Fitting a nanobody to a KaiC-like domain

A surface that mixes oily side chains, charged groups and exposed backbone poses a chemical problem. A binder has to cover the hydrocarbon while finding partners for any polar atoms it cuts off from water. The site here, on a KaiC-like domain-containing protein from a Desulfurococcaceae archaeon, was such a mixture, spread over helices, strands and loops. The binder was a nanobody of 114 residues, with three variable loops called CDR1, CDR2 and CDR3.

The target sequence, possibly one domain of the full protein: MRVISDLRELMEVVYGRDVVLVVISRTGVPEARVLQKTLRRIEEKSRGLVTTVMFLSEELKNDTVTISLFFKGVEVVRQDGIFGNEKKDYEALKWTISSVLNSRGVETPF

The starting nanobody: QVQLVESGGGLVQAGGSLRLSCAASGSISGVLVMGWYRQAPGKQRELVAAILSGGNTLYADSVKGRFTLSRDNAKNTVYLQMNSLKPEDTAVYYCNVLRGRQYWGQGTQVTVSS

Structure prediction before any mutation:
Amino acid sequence: MRVISDLRELMEVVYGRDVVLVVISRTGVPEARVLQKTLRRIEEKSRGLVTTVMFLSEELKNDTVTISLFFKGVEVVRQDGIFGNEKKDYEALKWTISSVLNSRGVETPF
Amino acid sequence: QVQLVESGGGLVQAGGSLRLSCAASGSISGVLVMGWYRQAPGKQRELVAAILSGGNTLYADSVKGRFTLSRDNAKNTVYLQMNSLKPEDTAVYYCNVLRGRQYWGQGTQVTVSS
């Protein structure tokens, strides 16, 4: 799981990998801290199939936390907000990722 | 495939304003980044303003407080409102969309005279 604040770097990751889970948030938003643990678990359990990245920037204008799954550089799922419970958030994202990838012919190790 | 058409450039005196438009044809659903870059003669293309998936925005330090990026989803159009223009803002402005790959417009010239 990578934490980045540079837009060029975010574009390179999303453009350069097949499956990328992206969180976009301002620095210091509490939901983003919960998601860091969730993203690490997703990347670990996916055995590298899903690259996870958190884009954190003080320069963003609002506190909205966006979670998006990109497949080959195109957003295929977007979720605003979380349950706020690490287990529920992990299970919900795992289910969503598996469902979307399976429908595109990609098997998941979850 | 995405085609991008910029408009709204022109000649303006320092302190003036311009509004750039970028109309997209084709699907722009699932876009990571839409925004504007600019390139002055002899210089590298640089980011001016971008809107990210989820609606948050970023601006280059040199334009903060003067330029405002907005999006009209119904019209598939991104706008750049440029206020308090300076001669240093003189450049060709390019619309950019990242959706699976990068797409660029042909550019629109902005010239700010002192």

All structures here were modeled, and every verdict on binding is a prediction from those models, not a measurement. Residues are numbered sequentially along each chain, not by an antibody scheme. At each step a script made one or two substitutions in the parent, the best design so far.

The first step, Gly54Asn in CDR2, was predicted to weaken binding greatly. The glycine had only grazed the target's Thr66 and Arg78, and with asparagine there the complex could not be modeled with confidence. Glycine may have provided clearance or a backbone turn that other residues find harder, though its sparse contacts could not settle this.

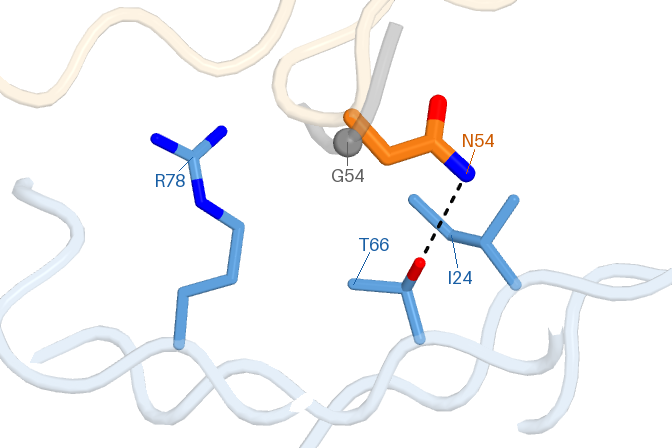
Gly54Asn near the target's Ile24, Thr66 and Arg78, with the old side chain gray, the new one orange and target residues blue. In every panel, a dashed line is a polar contact in that particular model; the discussion ignores those that don't recur across predictions.

Leu52Arg, also in CDR2, was strongly disfavored by the calculation. The leucine had rested against Ile24 and Phe55 on the target's strands, whereas the arginine variant found no reliable placement. A hydrophobic patch offers a charge little in return for the water it loses, which was a likely source of trouble.

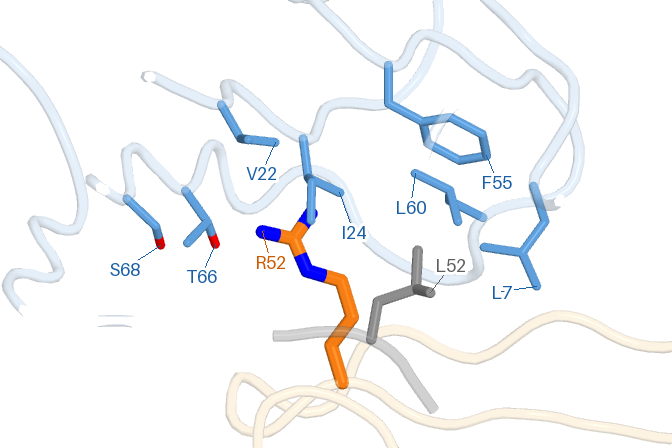
Leu52Arg laid onto the earlier design's pose, near the target's Leu7, Ile24, Phe55 and Leu60.

Together, Val33Leu in CDR1 and Ser53Thr in CDR2 were expected to make a stronger binder. Val33 had touched the target's Leu7 and Met11, while leucine touched only Leu7. Ser53 had hydrogen-bonded to the target's Ser68 and Glu75, and threonine bonded to Glu75 and Arg78 instead. Threonine keeps the hydroxyl and adds a methyl group that may help orient it, but neither substitution was tested alone, so the credit belonged to the pair. This design became the parent.

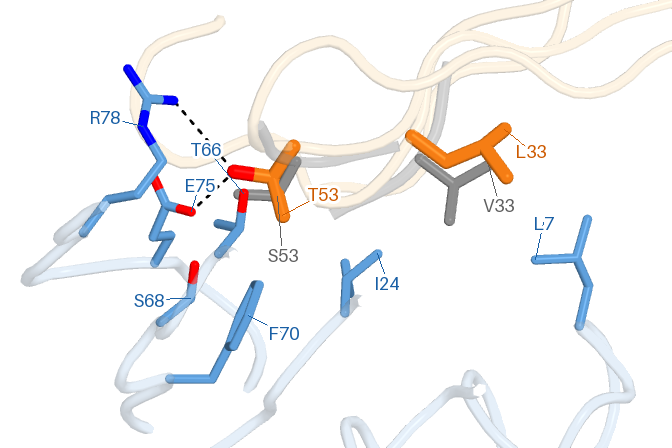
Val33Leu and Ser53Thr, with the target's Leu7, Ser68, Glu75 and Arg78.

Asn56Phe in CDR2 was computed to be highly unfavorable. Asparagine had lain against the target's Leu60 and hydrogen-bonded to the backbone of Lys61 and Asn62, as well as to the Asn62 side chain. Phenylalanine kept the Leu60 contact but had no polar group for those bonds, and the binder's Leu58 came away from Leu60. Small packing gains elsewhere apparently could not replace the amide's grip on this loop.

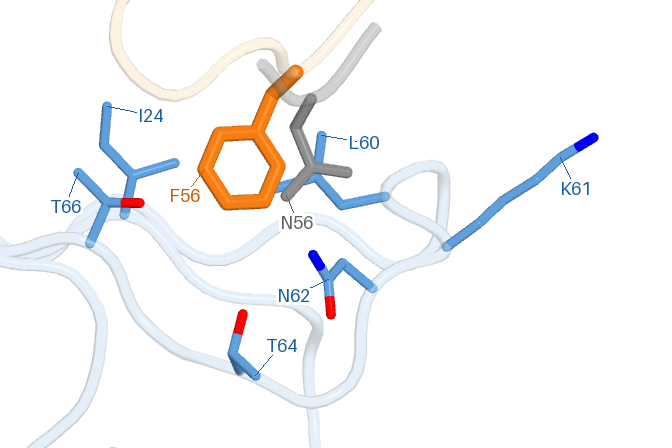
Asn56Phe beside the target's Leu60, Lys61 and Asn62.

In CDR3, Gly100Ser was predicted to diminish binding. The backbone hydrogen bond from this position to the target's Gly73 survived, and contacts even appeared elsewhere, including between the binder's Thr53 and the target's Phe70. The contacts therefore did not explain the result. One possibility was that the loop needed a shape that glycine adopts more easily.

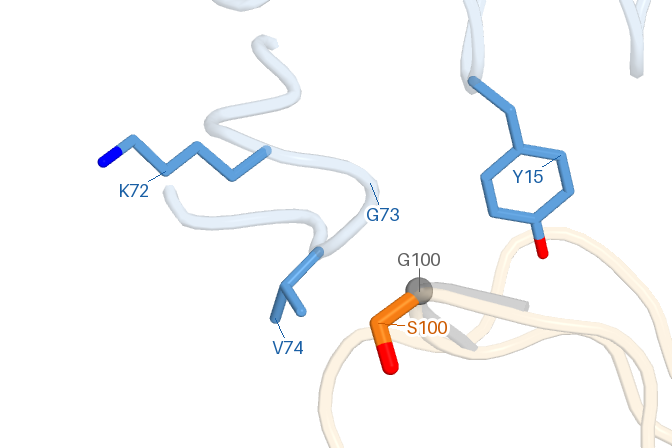
Gly100Ser near the target's Lys72, Gly73 and Val74.

Gly100Thr, at the same position, was also disfavored. Again the bond to the target's Gly73 held, although this time the neighboring binder residue, Arg99, lost its contact with the target's Val74. Since serine had kept that contact, backbone strain was a more plausible common cause. The parent retained Gly100.

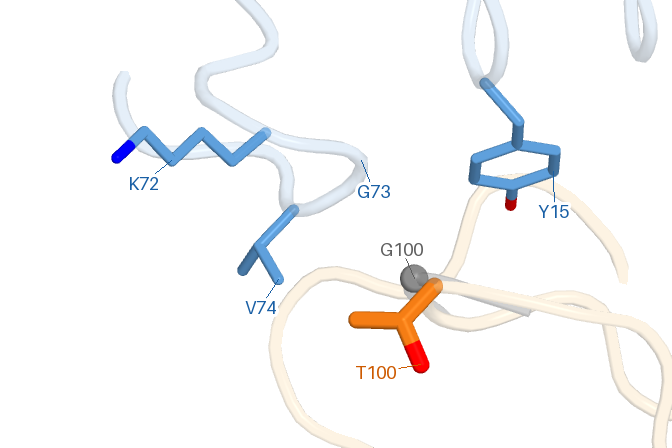
Gly100Thr near the target's Gly73 and Val74.

With Leu33Lys in CDR1, the nanobody was expected to be a much weaker binder. Leucine had packed against the target's helical Leu7, and lysine left the model without a dependable binding position. Valine and leucine had both been accommodated here, suggesting that this spot beside the helix suited hydrocarbon and not a charged amine.

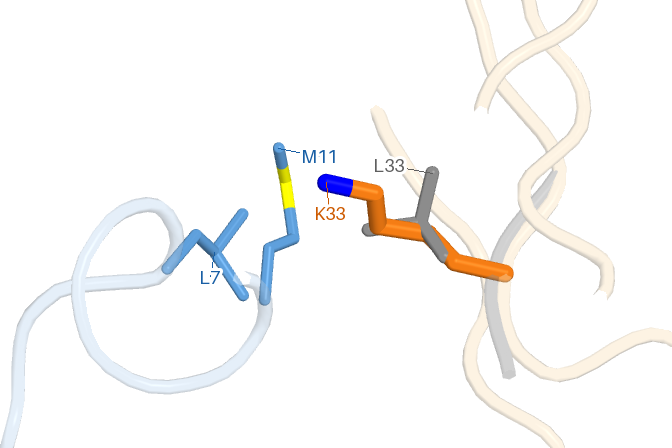
Leu33Lys laid onto the earlier design's pose, by the target's Leu7 and Met11.

Leu98Gly in CDR3 was predicted to strengthen binding. The leucine had packed against the target's Met11 and Tyr15, while glycine merely brushed Tyr15. In CDR1, however, Leu32 now reached both of those residues, and Leu33 reached Met11. Removing a side chain seemed to let its neighbors settle onto the helix, so a residue that made contacts may also have been in the way. Gly98 was carried forward.

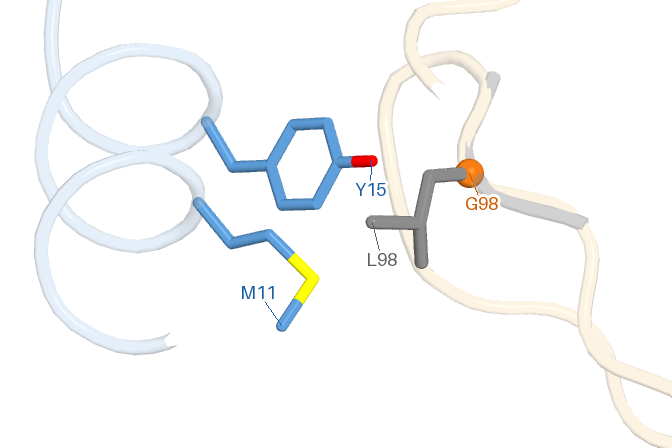
Leu98Gly opposite the target's Met11 and Tyr15.

The calculation favored Thr57Tyr in CDR2. Neither the old nor the new residue did more than skim the target's Glu59 and Leu60. Next door, the binder's Asn56 gained packing against the target's Ile24 and a hydrogen bond to Thr66, while giving up its bond to the Asn62 backbone. The binder's Leu58 also lost touch with the target's Leu7. Any benefit was probably indirect, through the way CDR2 sat, and Tyr57 joined the parent.

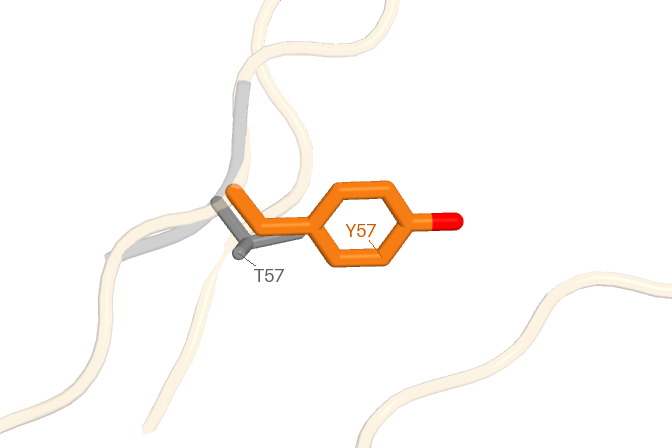
Thr57Tyr, with no target residue close enough to be drawn.

Combining Gly30Asp in CDR1 with Leu52Phe in CDR2 was predicted to weaken binding sharply. Aspartate preserved the glycine's backbone bond to the target's Glu75 and added packing against Val74 and Glu75, but it brought a negative charge near another. Phenylalanine kept the leucine's contacts with the target's Leu7, Ile24 and Phe55 and extended to Leu60. Meanwhile the binder's Asn56 shifted from Ile24 and Thr66 back toward the target's loop. Repulsion, crowding or both could have been responsible, and the paired test could not separate them.

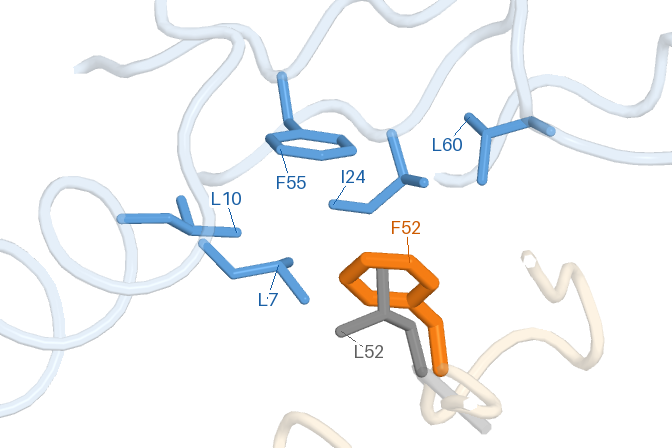
Leu52Phe, from the step that also made Gly30Asp, among the target's Leu7, Ile24, Phe55 and Leu60.

Gln102Ser in CDR3 was computed to be unfavorable. In the parent, glutamine lay against the target's Met11 and Tyr15, whereas serine made no lasting contact. Although glutamine is polar, its long side chain can pack, and serine was probably too short to do the same. New contacts at the binder's Leu58 did not make up the difference.

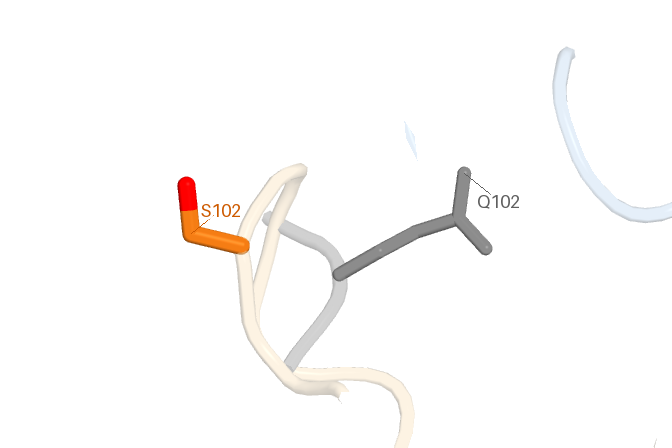
Gln102Ser with the old binder laid onto the new pose and no target residue near enough to draw.

Leu58Ser in CDR2 was expected to give a far weaker binder. Leucine had covered the target's Phe55 and Leu60, while serine touched Leu7 instead, and the whole nanobody shifted. In CDR1, Gly30 lost its backbone bond to the target's Glu75, and Leu32 moved off Met11 and Val14 toward Ile24 and Glu75. Such distant effects suggested that Leu58 helped hold the entire interface in register.

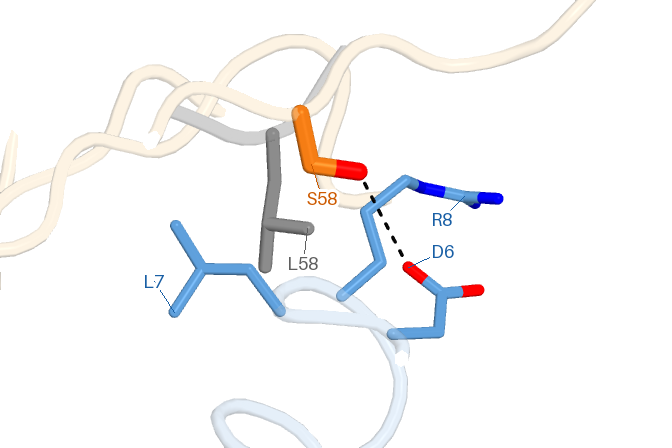
Leu58Ser with the old binder laid onto the new pose, near the target's Asp6, Leu7 and Arg8.

Leu52Thr was predicted to diminish binding severely. The leucine's packing against the target's Leu7, Ile24 and Phe55 gave way to a complex too uncertain to interpret. Threonine is shorter and carries a hydroxyl, so it probably covered this patch poorly. Alongside the arginine result, this pointed to a need for a well-fitted nonpolar side chain.

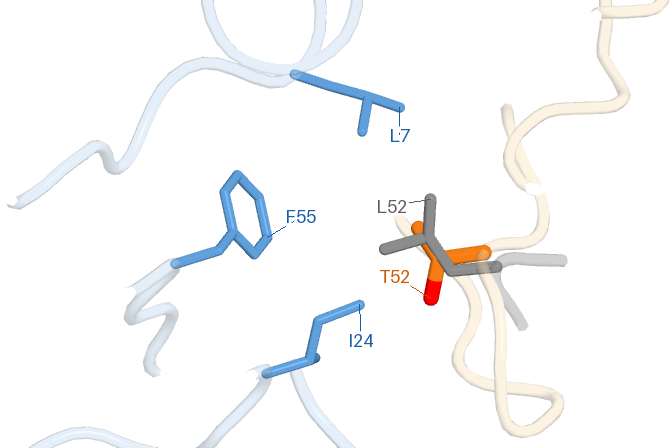
Leu52Thr facing the target's Leu7, Ile24 and Phe55.

Gly30Lys in CDR1 was disfavored by the calculation. Lysine kept the backbone hydrogen bond to the target's Glu75 and packed against that residue, but formed no salt bridge with it. The contacts gave no clear reason for the decline. As at position 100, glycine's conformational freedom may have mattered more than anything a side chain added.

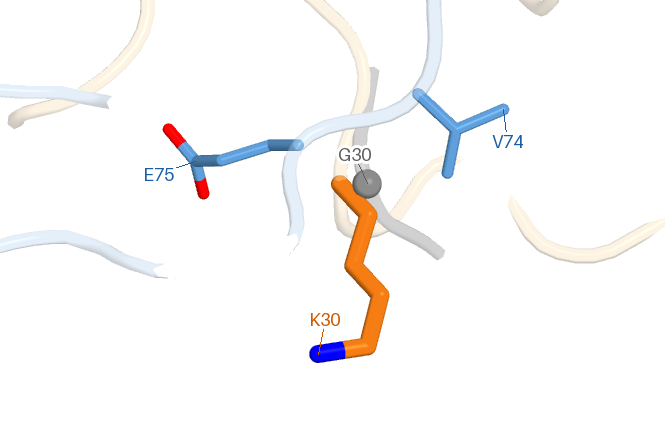
Gly30Lys beside the target's Val74 and Glu75.

For Leu58Asn, the calculation predicted much weaker binding. Like serine, asparagine left the target's Phe55 and Leu60 and touched Leu7. The binder's Asn56 also lost its hold on the target's Ile24 and Thr66, and Gln102 parted from Met11. Asparagine is close to leucine in size, so the two substitutions together implied that hydrophobic character mattered here, beyond bulk alone.

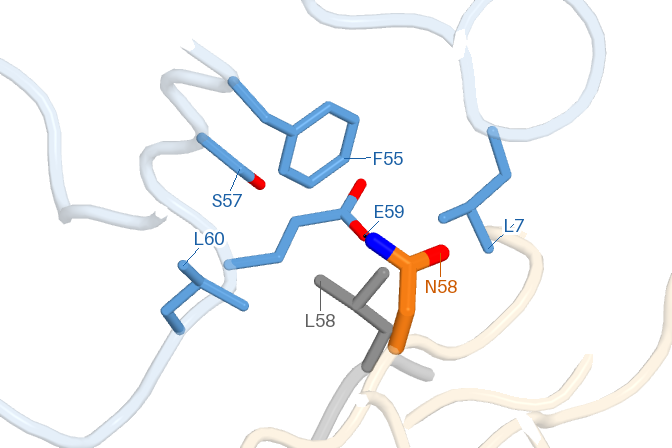
Leu58Asn near the target's Leu7, Phe55 and Leu60.

Gly30Val and Leu32Ser, made together in CDR1, were computed to be very unfavorable. Valine had no stable target contact, and the backbone bond to Glu75 was gone. Leu32 had nestled among the target's Leu10, Met11, Val14, Tyr15 and Phe70. Of these, serine kept only Phe70, adding packing and a hydrogen bond with Glu75, while the binder's Leu33 spread toward Tyr15 and Phe70. Losing either the backbone bond or the leucine's packing could have been costly, so neither substitution could be singled out.

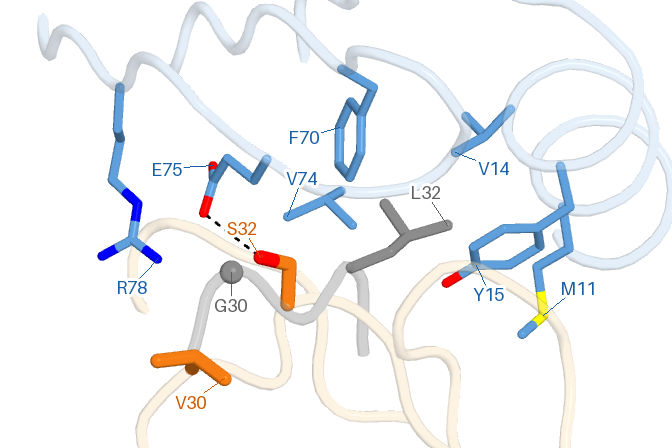
Gly30Val and Leu32Ser, with the target's Met11, Val14, Tyr15, Phe70 and Glu75.

Gly30Pro was predicted to weaken binding substantially. Proline touched the target's Glu75 but no longer made the backbone hydrogen bond, and the binder's Arg99 lost contact with the target's Val74. Proline has no amide hydrogen to donate and locks the backbone, so it probably added a broken bond to the cost of replacing glycine that lysine had suggested. The parent stayed unchanged.

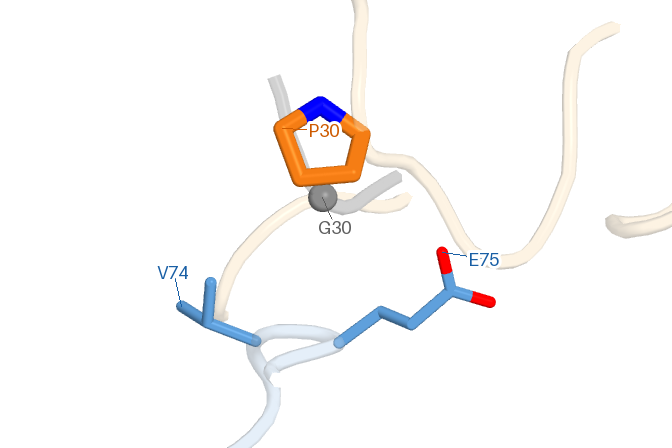
Gly30Pro against the target's Val74 and Glu75.

The best design overall carried Val33Leu, Ser53Thr, Thr57Tyr and Leu98Gly. It was expected to be a far stronger binder than the starting nanobody, and its interface was modeled with confidence.

Its sequence: QVQLVESGGGLVQAGGSLRLSCAASGSISGVLLMGWYRQAPGKQRELVAAILTGGNYLYADSVKGRFTLSRDNAKNTVYLQMNSLKPEDTAVYYCNVGRGRQYWGQGTQVTVSS

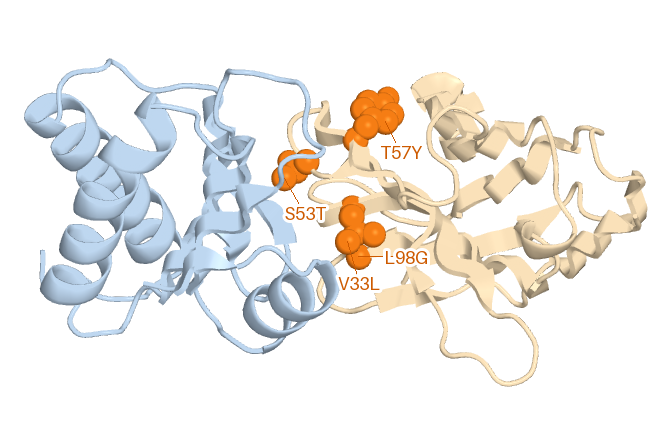
The final complex, with the target pale blue, the binder pale orange and side chains that differ from the start shown as orange spheres.

For this target, the predictions favored a hydrophobic center built from leucines. The binder's Leu32 and Leu33 covered the helical face running from the target's Leu7 to Tyr15, while Leu52 and Leu58 between them covered Ile24, Phe55 and Leu60. Charged or polar replacements at binder positions 33, 52 and 58 were all heavily disfavored. The evidence at position 32 came only from a paired substitution.

Around that center, the models favored well-placed polar groups: Thr53 for the target's Glu75 and Arg78, Asn56 for Thr66 or the nearby loop, and Gln102 for its reach to Met11 and Tyr15. They preferred glycine at binder positions 30 and 100, whose backbones paired with the target's Glu75 and Gly73, and also at 54 and 98, where room or flexibility seemed to count. Tyr57 was favored despite hardly meeting the target. The changes to avoid, by these predictions, were putting polar groups on the oily patches, trading the Asn56 amide for an aromatic ring, and filling the glycine positions in pursuit of more contacts.